# Designing an antibody Fv against a DUF2249 protein

The target was a DUF2249 domain-containing protein from a Flavobacteriales bacterium.

Target sequence: MALAFKRVDIRGLSSKLATEKLVSSLNNRKKDEPLWLIDDKEPLDCYAYLIQENYLFETFIMSSREYRVFVGWSYN

Starting Fv, numbered sequentially along each chain: VH: QVQLVQSGAEVKKPGSSVKVSCKASGGNFRNYGISWVRQAPGQGLEWMGGILIILDKTNYAQKFQGRVTITADESTSTAYMELSSLRSEDTAVYYCARHLSKILFLPFWGQGTLVTVSS VL: DIVMTQSPDSLAVSLGERATINCKSSQSLLDSFLDLIMLAWYQQKPGQPPKLLIYWASIRKSGVPDRFSGSGSGTDFTLTISSLQAEDVAVYYCQQALTTPLTFGQGTKVEIK

Backbone model:
């Protein structure tokens, strides 16, 4: 059974709206569903939330205008 | 820095079992997946199976289904691969490798464990 | 299972010259959900585990020299070493990461001519 991803696109959003979309998506994702965050810049405010809430995340820079962030689960 | 340290080499008789350990350091162990890949002498790489630790979800290559068991112990940050009913064809170096969930690229590998099966 | 086929099986290249390794998959490696190409390249030297060089077909892993590049799409992929160095003598493997079981090409041995 393949693991499904939740894809969250925050391109073009303000830092506030991007973070709100991330938080909402984390709160309503399925148990088996890691999150793949997509932005056209490095989403620094999203990182602040992820660090604060003790999530594993890793960023993959595909180009200067394509950032993809894997977000796992919190250990809180 | 992520490190994967495997148990030492083993010599086994046909029909027996082997259990190889893979101790992880430098990361959030249970947020990762651990895969097992073997390499027979002079041959290529063969994926055996893996575990998504936080989900307690295993997946095995069909070739090894029924003979391989992959487990993890979160308290010691150690994954295990047990292969039963050993044959001479099972002589290989066995690697553990870490990946991020369904993202099945393998950026971190253990040093390998040689298992020799001979009578 | 996705079959990965490399060519050539072995390759001899003079120091400072270009080495080119091809890899073909039995089906497209595009993950349409992620819009990413699920192809990696590994380098393996004798007595060592494989080392990830390239993921998503064309992205170098941190610390990998610029002389290594990956290209291709669909089912046809290429690893290029633009100026072969002595330390590049190794076996190179492509690997699909689209679905389980993970599968590797048979390997390409690169030697100094």

All structures and binding effects described here were computed, not measured.

## CDR-H2, CDR-L1 and CDR-H3 at the target's N-terminal segment

In the VH L52E mutant, predicted recognition of the target was far better than in the starting design. VH Leu52, in CDR-H2, had rested against target Leu3, whereas the glutamate made no lasting contact. Elsewhere, VH Lys102 traded a hydrogen bond to the backbone of target Leu3 for one to the backbone of Asp32, and settled against target Pro34. VH Ser101 shifted from target Phe70 to Trp73, and VH Lys57 let go of target Met1. The benefit may therefore have been indirect, through a better-seated CDR-H3. This became the best design so far.

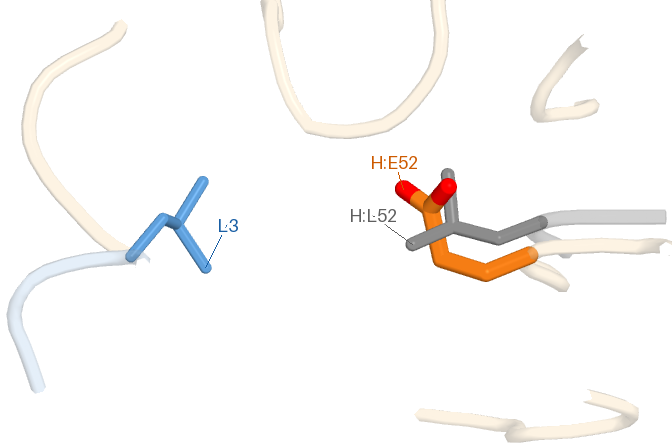
VH L52E near target Leu3, with the old side chain in gray, the new one in orange and the target in blue. Dashes in these pictures mark polar contacts in a single prediction; the description keeps to bonds found in a majority of the models.

Carrying VL F33V, the binder was about unchanged in predicted binding, and the mutation was not kept. In CDR-L1, VL Phe33 had leaned on target Arg7, while the valine hydrogen-bonded to that residue through its own backbone. VH Lys102 gained a salt bridge to target Asp32, and VL Thr100 a backbone hydrogen bond to target Met1, but these polar additions brought no net advantage.

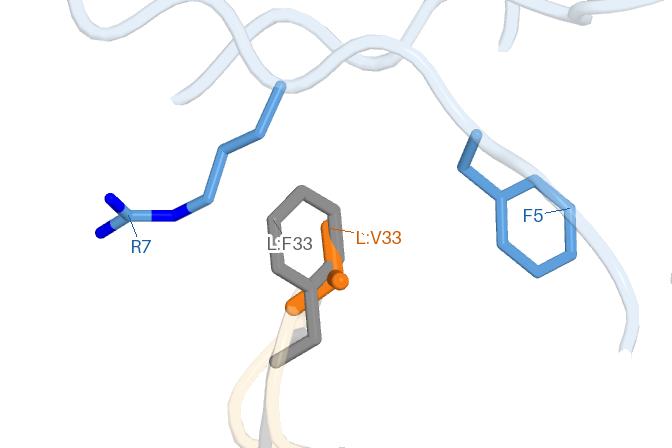
VL F33V beside target Phe5 and Arg7.

The computed effect of VH K102R on binding, judged against the best design so far, was a reduction. This CDR-H3 lysine had lain against target Leu3, Phe5 and Pro34 while hydrogen-bonding to the backbone at Ala4 and Asp32. Arginine kept only the Phe5 and Pro34 contacts, and VH Leu104 lost touch with target Leu3. The charge was the same, but the broad guanidinium group probably could not fit where lysine's compact amine had.

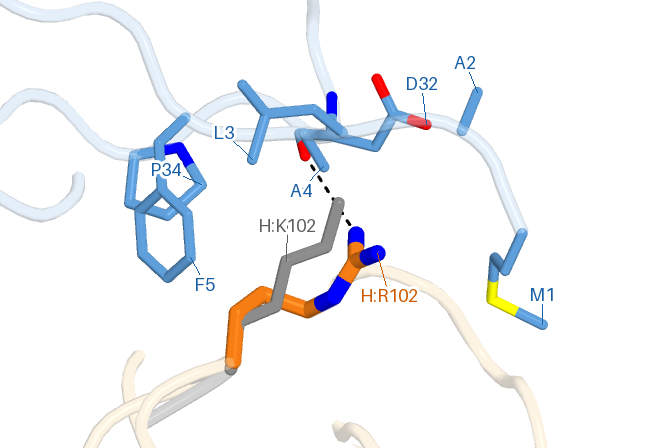
VH K102R among target Leu3, Ala4, Phe5, Asp32 and Pro34.

## The VH loops around target Leu56, Trp73 and Asp32

In the VH N31F+S101H mutant, predicted recognition was far poorer. VH Asn31 in CDR-H1 had touched target Leu56 and Trp73 and hydrogen-bonded to the Trp73 backbone, while VH Ser101 in CDR-H3 met the same tryptophan. The mutant could not be placed reliably on the target, so its contacts were unknown. The new rings may have crowded this patch, though neither could be blamed alone.

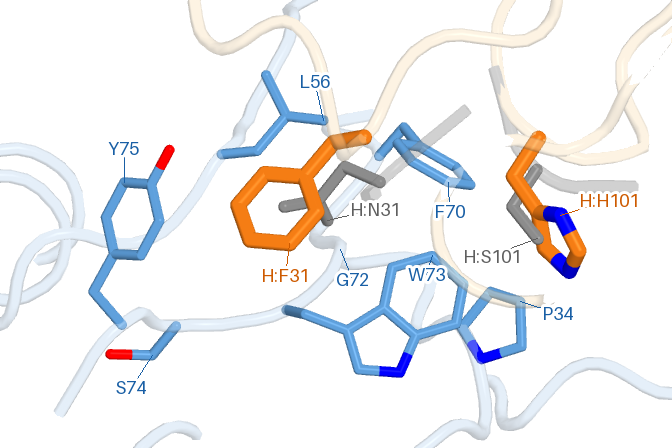
VH N31F+S101H with target Leu56, Phe70, Trp73 and Tyr75.

With VH Y32I, the binder was predicted to be severely impaired. VH Tyr32, in CDR-H1, had rested on target Leu56, and the isoleucine version gave no trustworthy model of the complex. A short, branched side chain may have lacked the reach of the ring, or failed to support the loop in the same way.

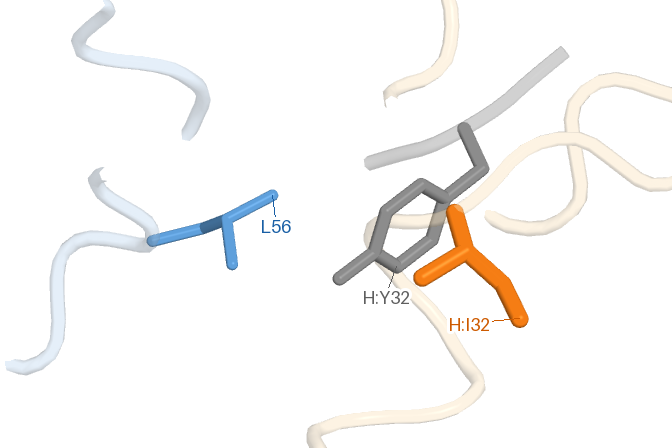
VH Y32I next to target Leu56.

The modelled effect of VH L55Y+K102A was weaker binding. In CDR-H2, the tyrosine kept the leucine's contact with target Asp32, added a hydrogen bond to its backbone and reached target Leu3. The alanine still touched target Leu3 and Phe5, but gave up Pro34 and the lysine's hydrogen bonds. That loss was a plausible cause, given the arginine result, although the two mutations were not tested separately.

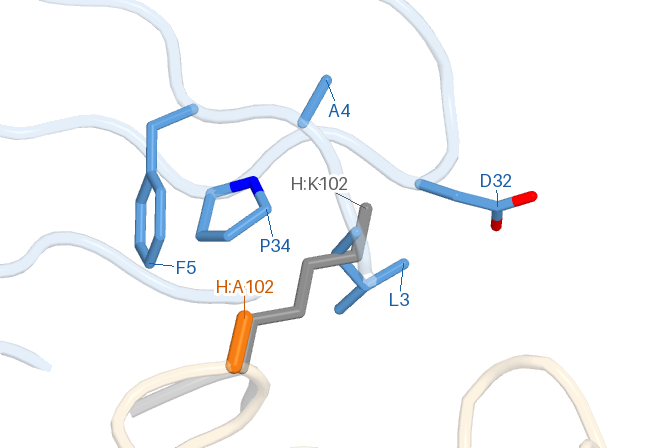
VH K102A with target Leu3, Ala4, Phe5, Asp32 and Pro34.

In the VH N28P mutant, recognition was predicted to be better. Like the asparagine before it, this CDR-H1 proline sat against target Leu56 and Tyr75, but backbone hydrogen bonds from VH positions 28 and 29 to Tyr75 disappeared. The contacts alone did not explain the gain. Proline restricts the backbone and may have held the loop in a suitable shape. VH N28P joined L52E in the best design so far.

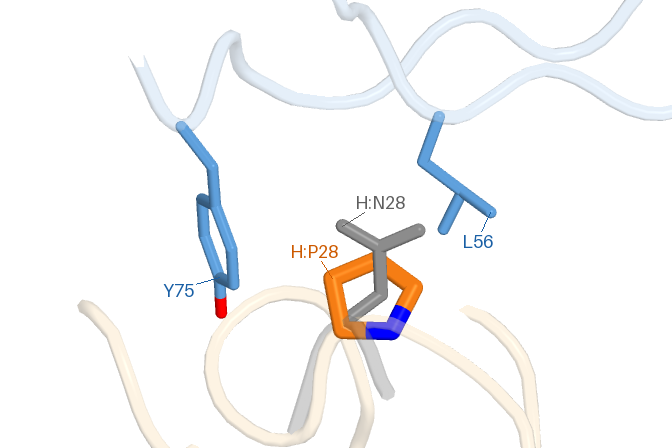
VH N28P beside target Leu56 and Tyr75.

## CDR-H3 and its neighbors on the target's strands

Carrying VH L100Y + VL L36W, the binder was greatly impaired in predicted binding. VH Leu100 in CDR-H3 had fitted against target Glu58, Phe60 and Phe70. Tyrosine kept those partners, reached Leu56 and hydrogen-bonded to Glu58. In CDR-L1, the new tryptophan added target Trp36 and Ile38 to the leucine's contact with Arg68, but neighboring VL Leu34 lost its backbone hydrogen bond to that arginine. Either larger side chain may have strained the fit even while touching more of the target.

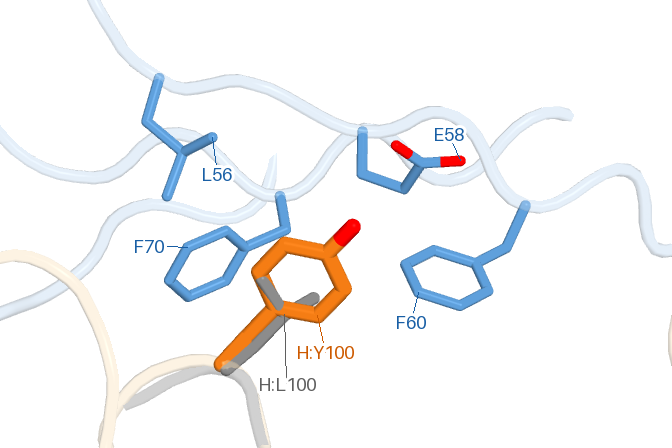
VH L100Y with target Leu56, Glu58, Phe60 and Phe70.

The predicted effect of VH S101I + VL L98I was an improvement. VH Ile101 touched target Trp73, as the serine had, and VL position 98 in CDR-L3 made no persistent target contact with either side chain. A larger nonpolar surface against the tryptophan ring could explain the gain, but an indirect contribution from VL could not be excluded. Both mutations were carried into the best design so far.

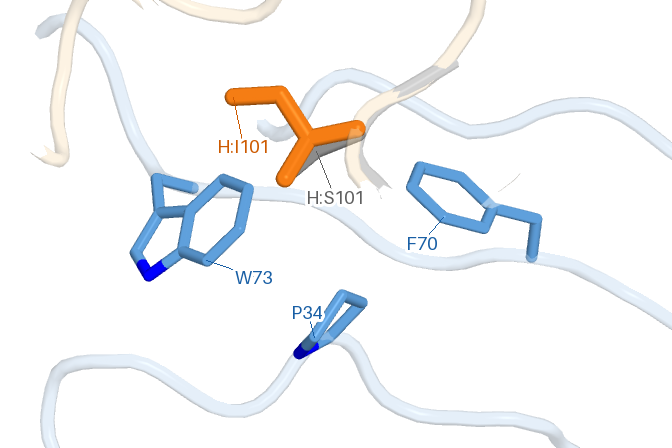
VH S101I with target Pro34, Phe70 and Trp73.

In the VH N31Y mutant, computed recognition was poorer. The tyrosine lay against target Trp73 and Tyr75, but lost the asparagine's contact with Leu56 and its hydrogen bond to the Trp73 backbone. As the earlier mutant containing phenylalanine here also suggested, a small polar side chain seemed to suit this stretch of target backbone better than a ring.

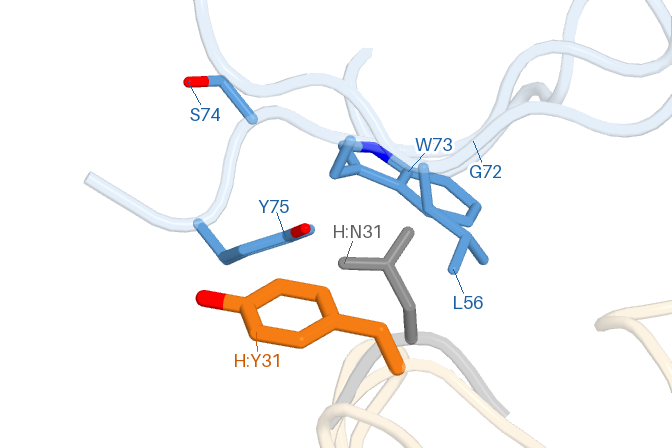
VH N31Y near target Leu56, Trp73 and Tyr75.

## The patch around target Phe5

With VL F33K, the binder was expected to bind less well. In the best design so far, VL Phe33 covered target Leu3, Phe5 and Arg7. Lysine replaced that packing with a hydrogen bond to the Phe5 backbone, and VH Lys102 lost its bond to the backbone of target Asp32. A positive charge near target Arg7 may have been unwelcome.

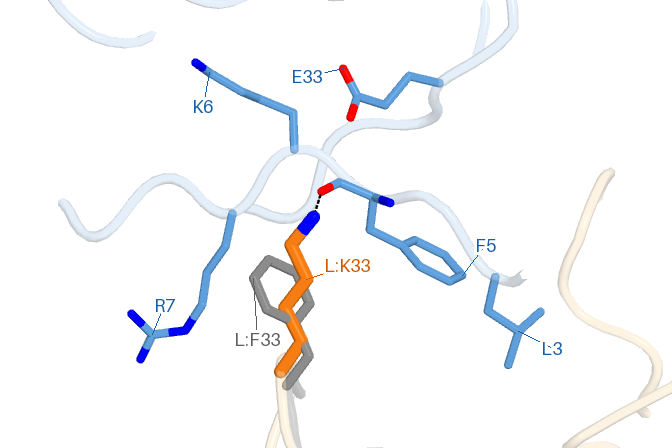
VL F33K with target Leu3, Phe5 and Arg7.

The effect of VH K102E on modelled binding was a reduction. The lysine had contacted target Ala4, Phe5 and Pro34 and hydrogen-bonded to the Asp32 backbone. Glutamate retained only Phe5, while VL Leu34 lost its own contact with that ring. A carboxylate cannot donate a hydrogen bond to a backbone carbonyl, and it may also have been repelled by target Asp32.

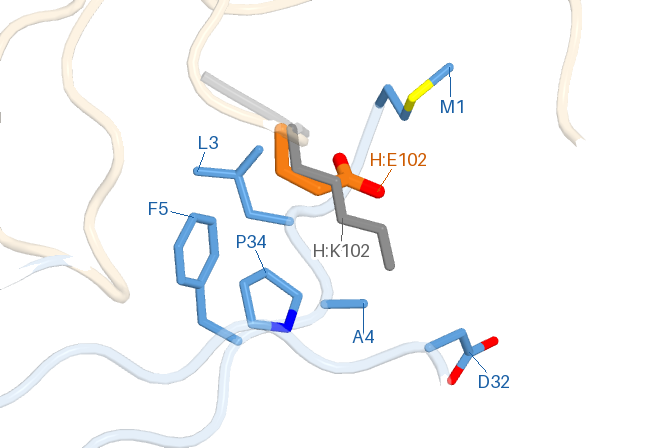
VH K102E with target Ala4, Phe5, Asp32 and Pro34.

## The face around target Phe60

In the VL L36P+W56H mutant, predicted recognition was far poorer. VL Trp56 in CDR-L2 had spanned target Trp36, Phe60 and Met62, and VL Leu36 had touched target Arg68. No dependable binding arrangement emerged for the mutant. Histidine may have been too small and polar for that hydrophobic patch, proline may have distorted CDR-L1, or both.

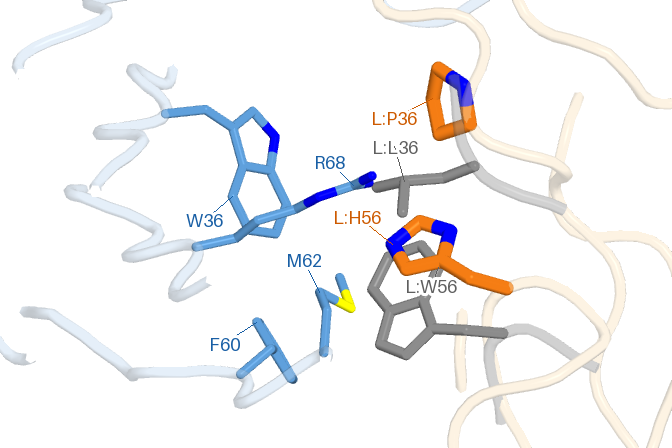
VL L36P+W56H with target Trp36, Phe60, Met62 and Arg68.

Carrying VH L100D, the binder suffered a large loss in predicted binding. Of the leucine's packing against target Glu58, Phe60 and Phe70, aspartate preserved only the Phe70 contact, and it placed a negative charge close to Glu58. Repulsion probably compounded the loss of hydrophobic surface.

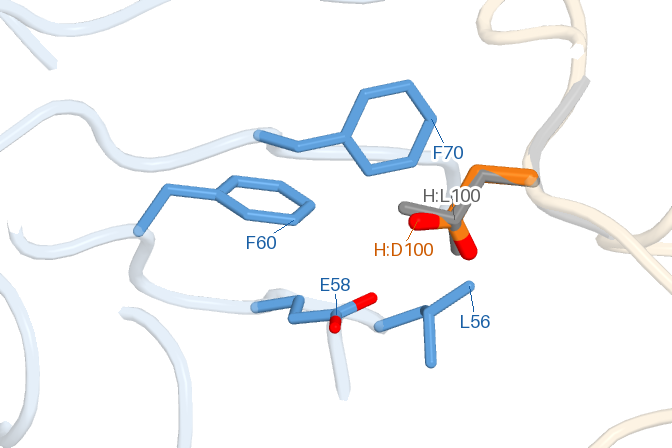
VH L100D beside target Glu58, Phe60 and Phe70.

## CDR-L1 and the nonpolar side chains of VH

The computed effect of VH I101L + VL F33M was weaker binding. VH Leu101 still met target Trp73, and VL Met33 kept target Leu3 and Phe5 but not Arg7. VH Lys102 also lost its hydrogen bond to the backbone of target Asp32. Both replacements were nonpolar, so shape may have mattered, but the cost could not be assigned to either one.

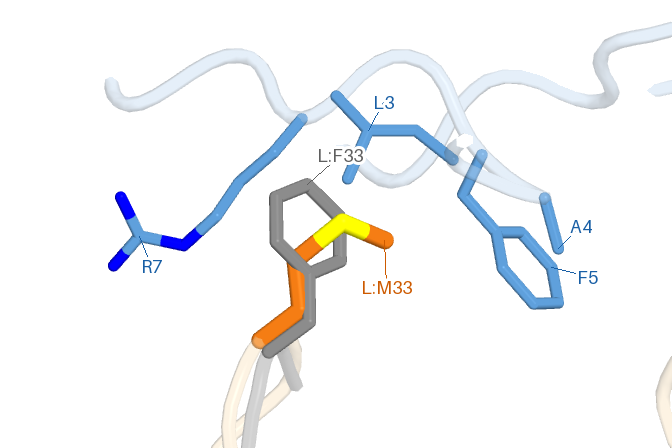
VL F33M with target Leu3, Phe5 and Arg7.

In the VL D35N mutant, predicted recognition was essentially intact. Aspartate and asparagine at this CDR-L1 position both only grazed target Arg68, which suggested that the negative charge contributed little. The best design so far kept its aspartate.

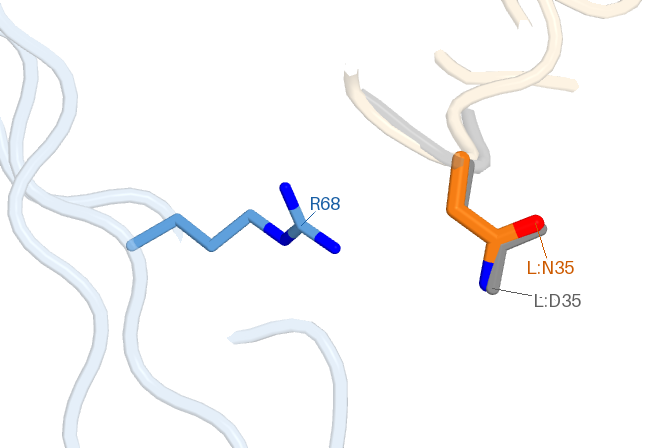
VL D35N near target Arg68.

With VH L55I+L100I, the binder was impaired in modelled binding. VH Ile55 kept the contact with target Asp32 and added Trp73. VH Ile100 held target Phe60 and Phe70 but lost Glu58, and VH Ile103 came away from target Phe70. Branching closer to the backbone may have unsettled CDR-H3, though the CDR-H2 mutation could also have contributed.

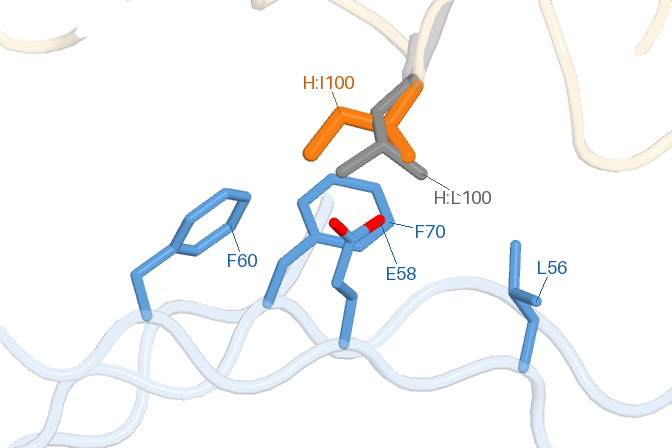
VH L100I with target Glu58, Phe60 and Phe70.

The predicted effect of VL F33V, now made in the updated best design so far, was again roughly neutral. Valine touched target Ala2 in place of Leu3, Phe5 and Arg7. VL Asp31 picked up target Leu3, and VH Lys102 lost its hydrogen bond to the backbone of target Asp32. Apparently neither the ring nor that bond was indispensable in this setting. The mutation was not kept.

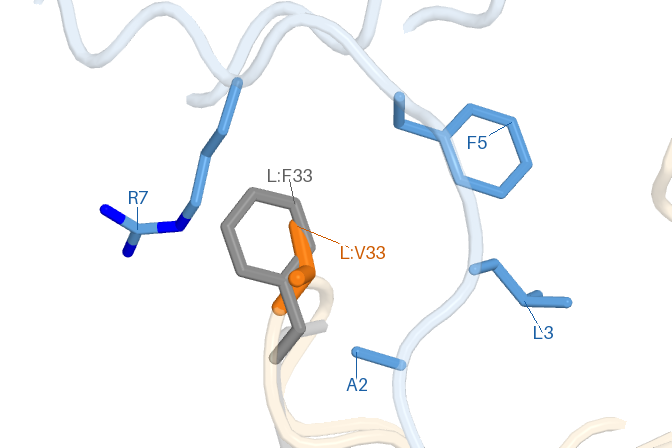
VL F33V with target Ala2, Leu3, Phe5 and Arg7.

## The whole interface

The best design overall carried VH N28P+L52E+S101I and VL L98I, and was predicted to bind far better than the starting Fv, with a confidently modelled interface.

Final sequences: VH: QVQLVQSGAEVKKPGSSVKVSCKASGGPFRNYGISWVRQAPGQGLEWMGGIEIILDKTNYAQKFQGRVTITADESTSTAYMELSSLRSEDTAVYYCARHLIKILFLPFWGQGTLVTVSS VL: DIVMTQSPDSLAVSLGERATINCKSSQSLLDSFLDLIMLAWYQQKPGQPPKLLIYWASIRKSGVPDRFSGSGSGTDFTLTISSLQAEDVAVYYCQQAITTPLTFGQGTKVEIK

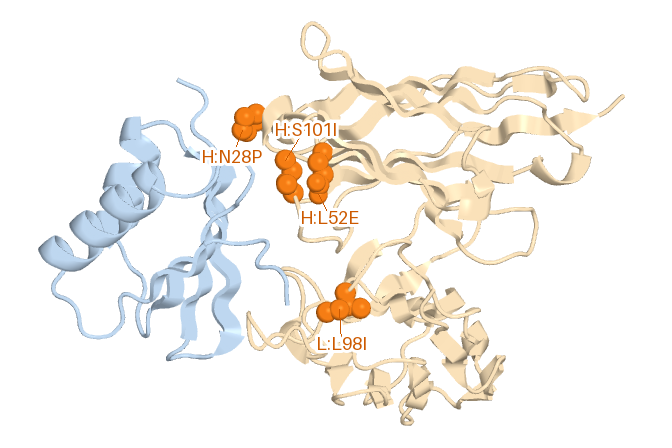
The final complex, with the target in pale blue, the binder in pale orange and the mutated side chains as orange spheres.

The predictions favored a binder that covered the target's aromatic face with closely fitting nonpolar side chains. In CDR-H3, VH Leu100 met target Phe60 and Phe70, VH Ile101 met Trp73, and VH Ile103 met Phe5, Trp36 and Phe70. VL Tyr55, Trp56 and Ile59 extended that cover across target Trp36, Phe60 and Met62. Around target Leu56, the preferred residues were proline at VH 28 and tyrosine at VH 32.

Among polar residues, the predictions favored VH Asn31 and Lys102, both of which hydrogen-bonded to the target's backbone, and glutamate over leucine at VH 52 despite its lack of a lasting contact. VL 33 tolerated valine, and VL 35 tolerated asparagine.

They argued against acidic residues at VH 100 or 102, arginine at VH 102, lysine at VL 33 and a ring at VH 31. Mutants that enlarged or reshaped VH Leu100 alongside another change also fared worse, so a close fit appeared to matter more to this target than additional contacts.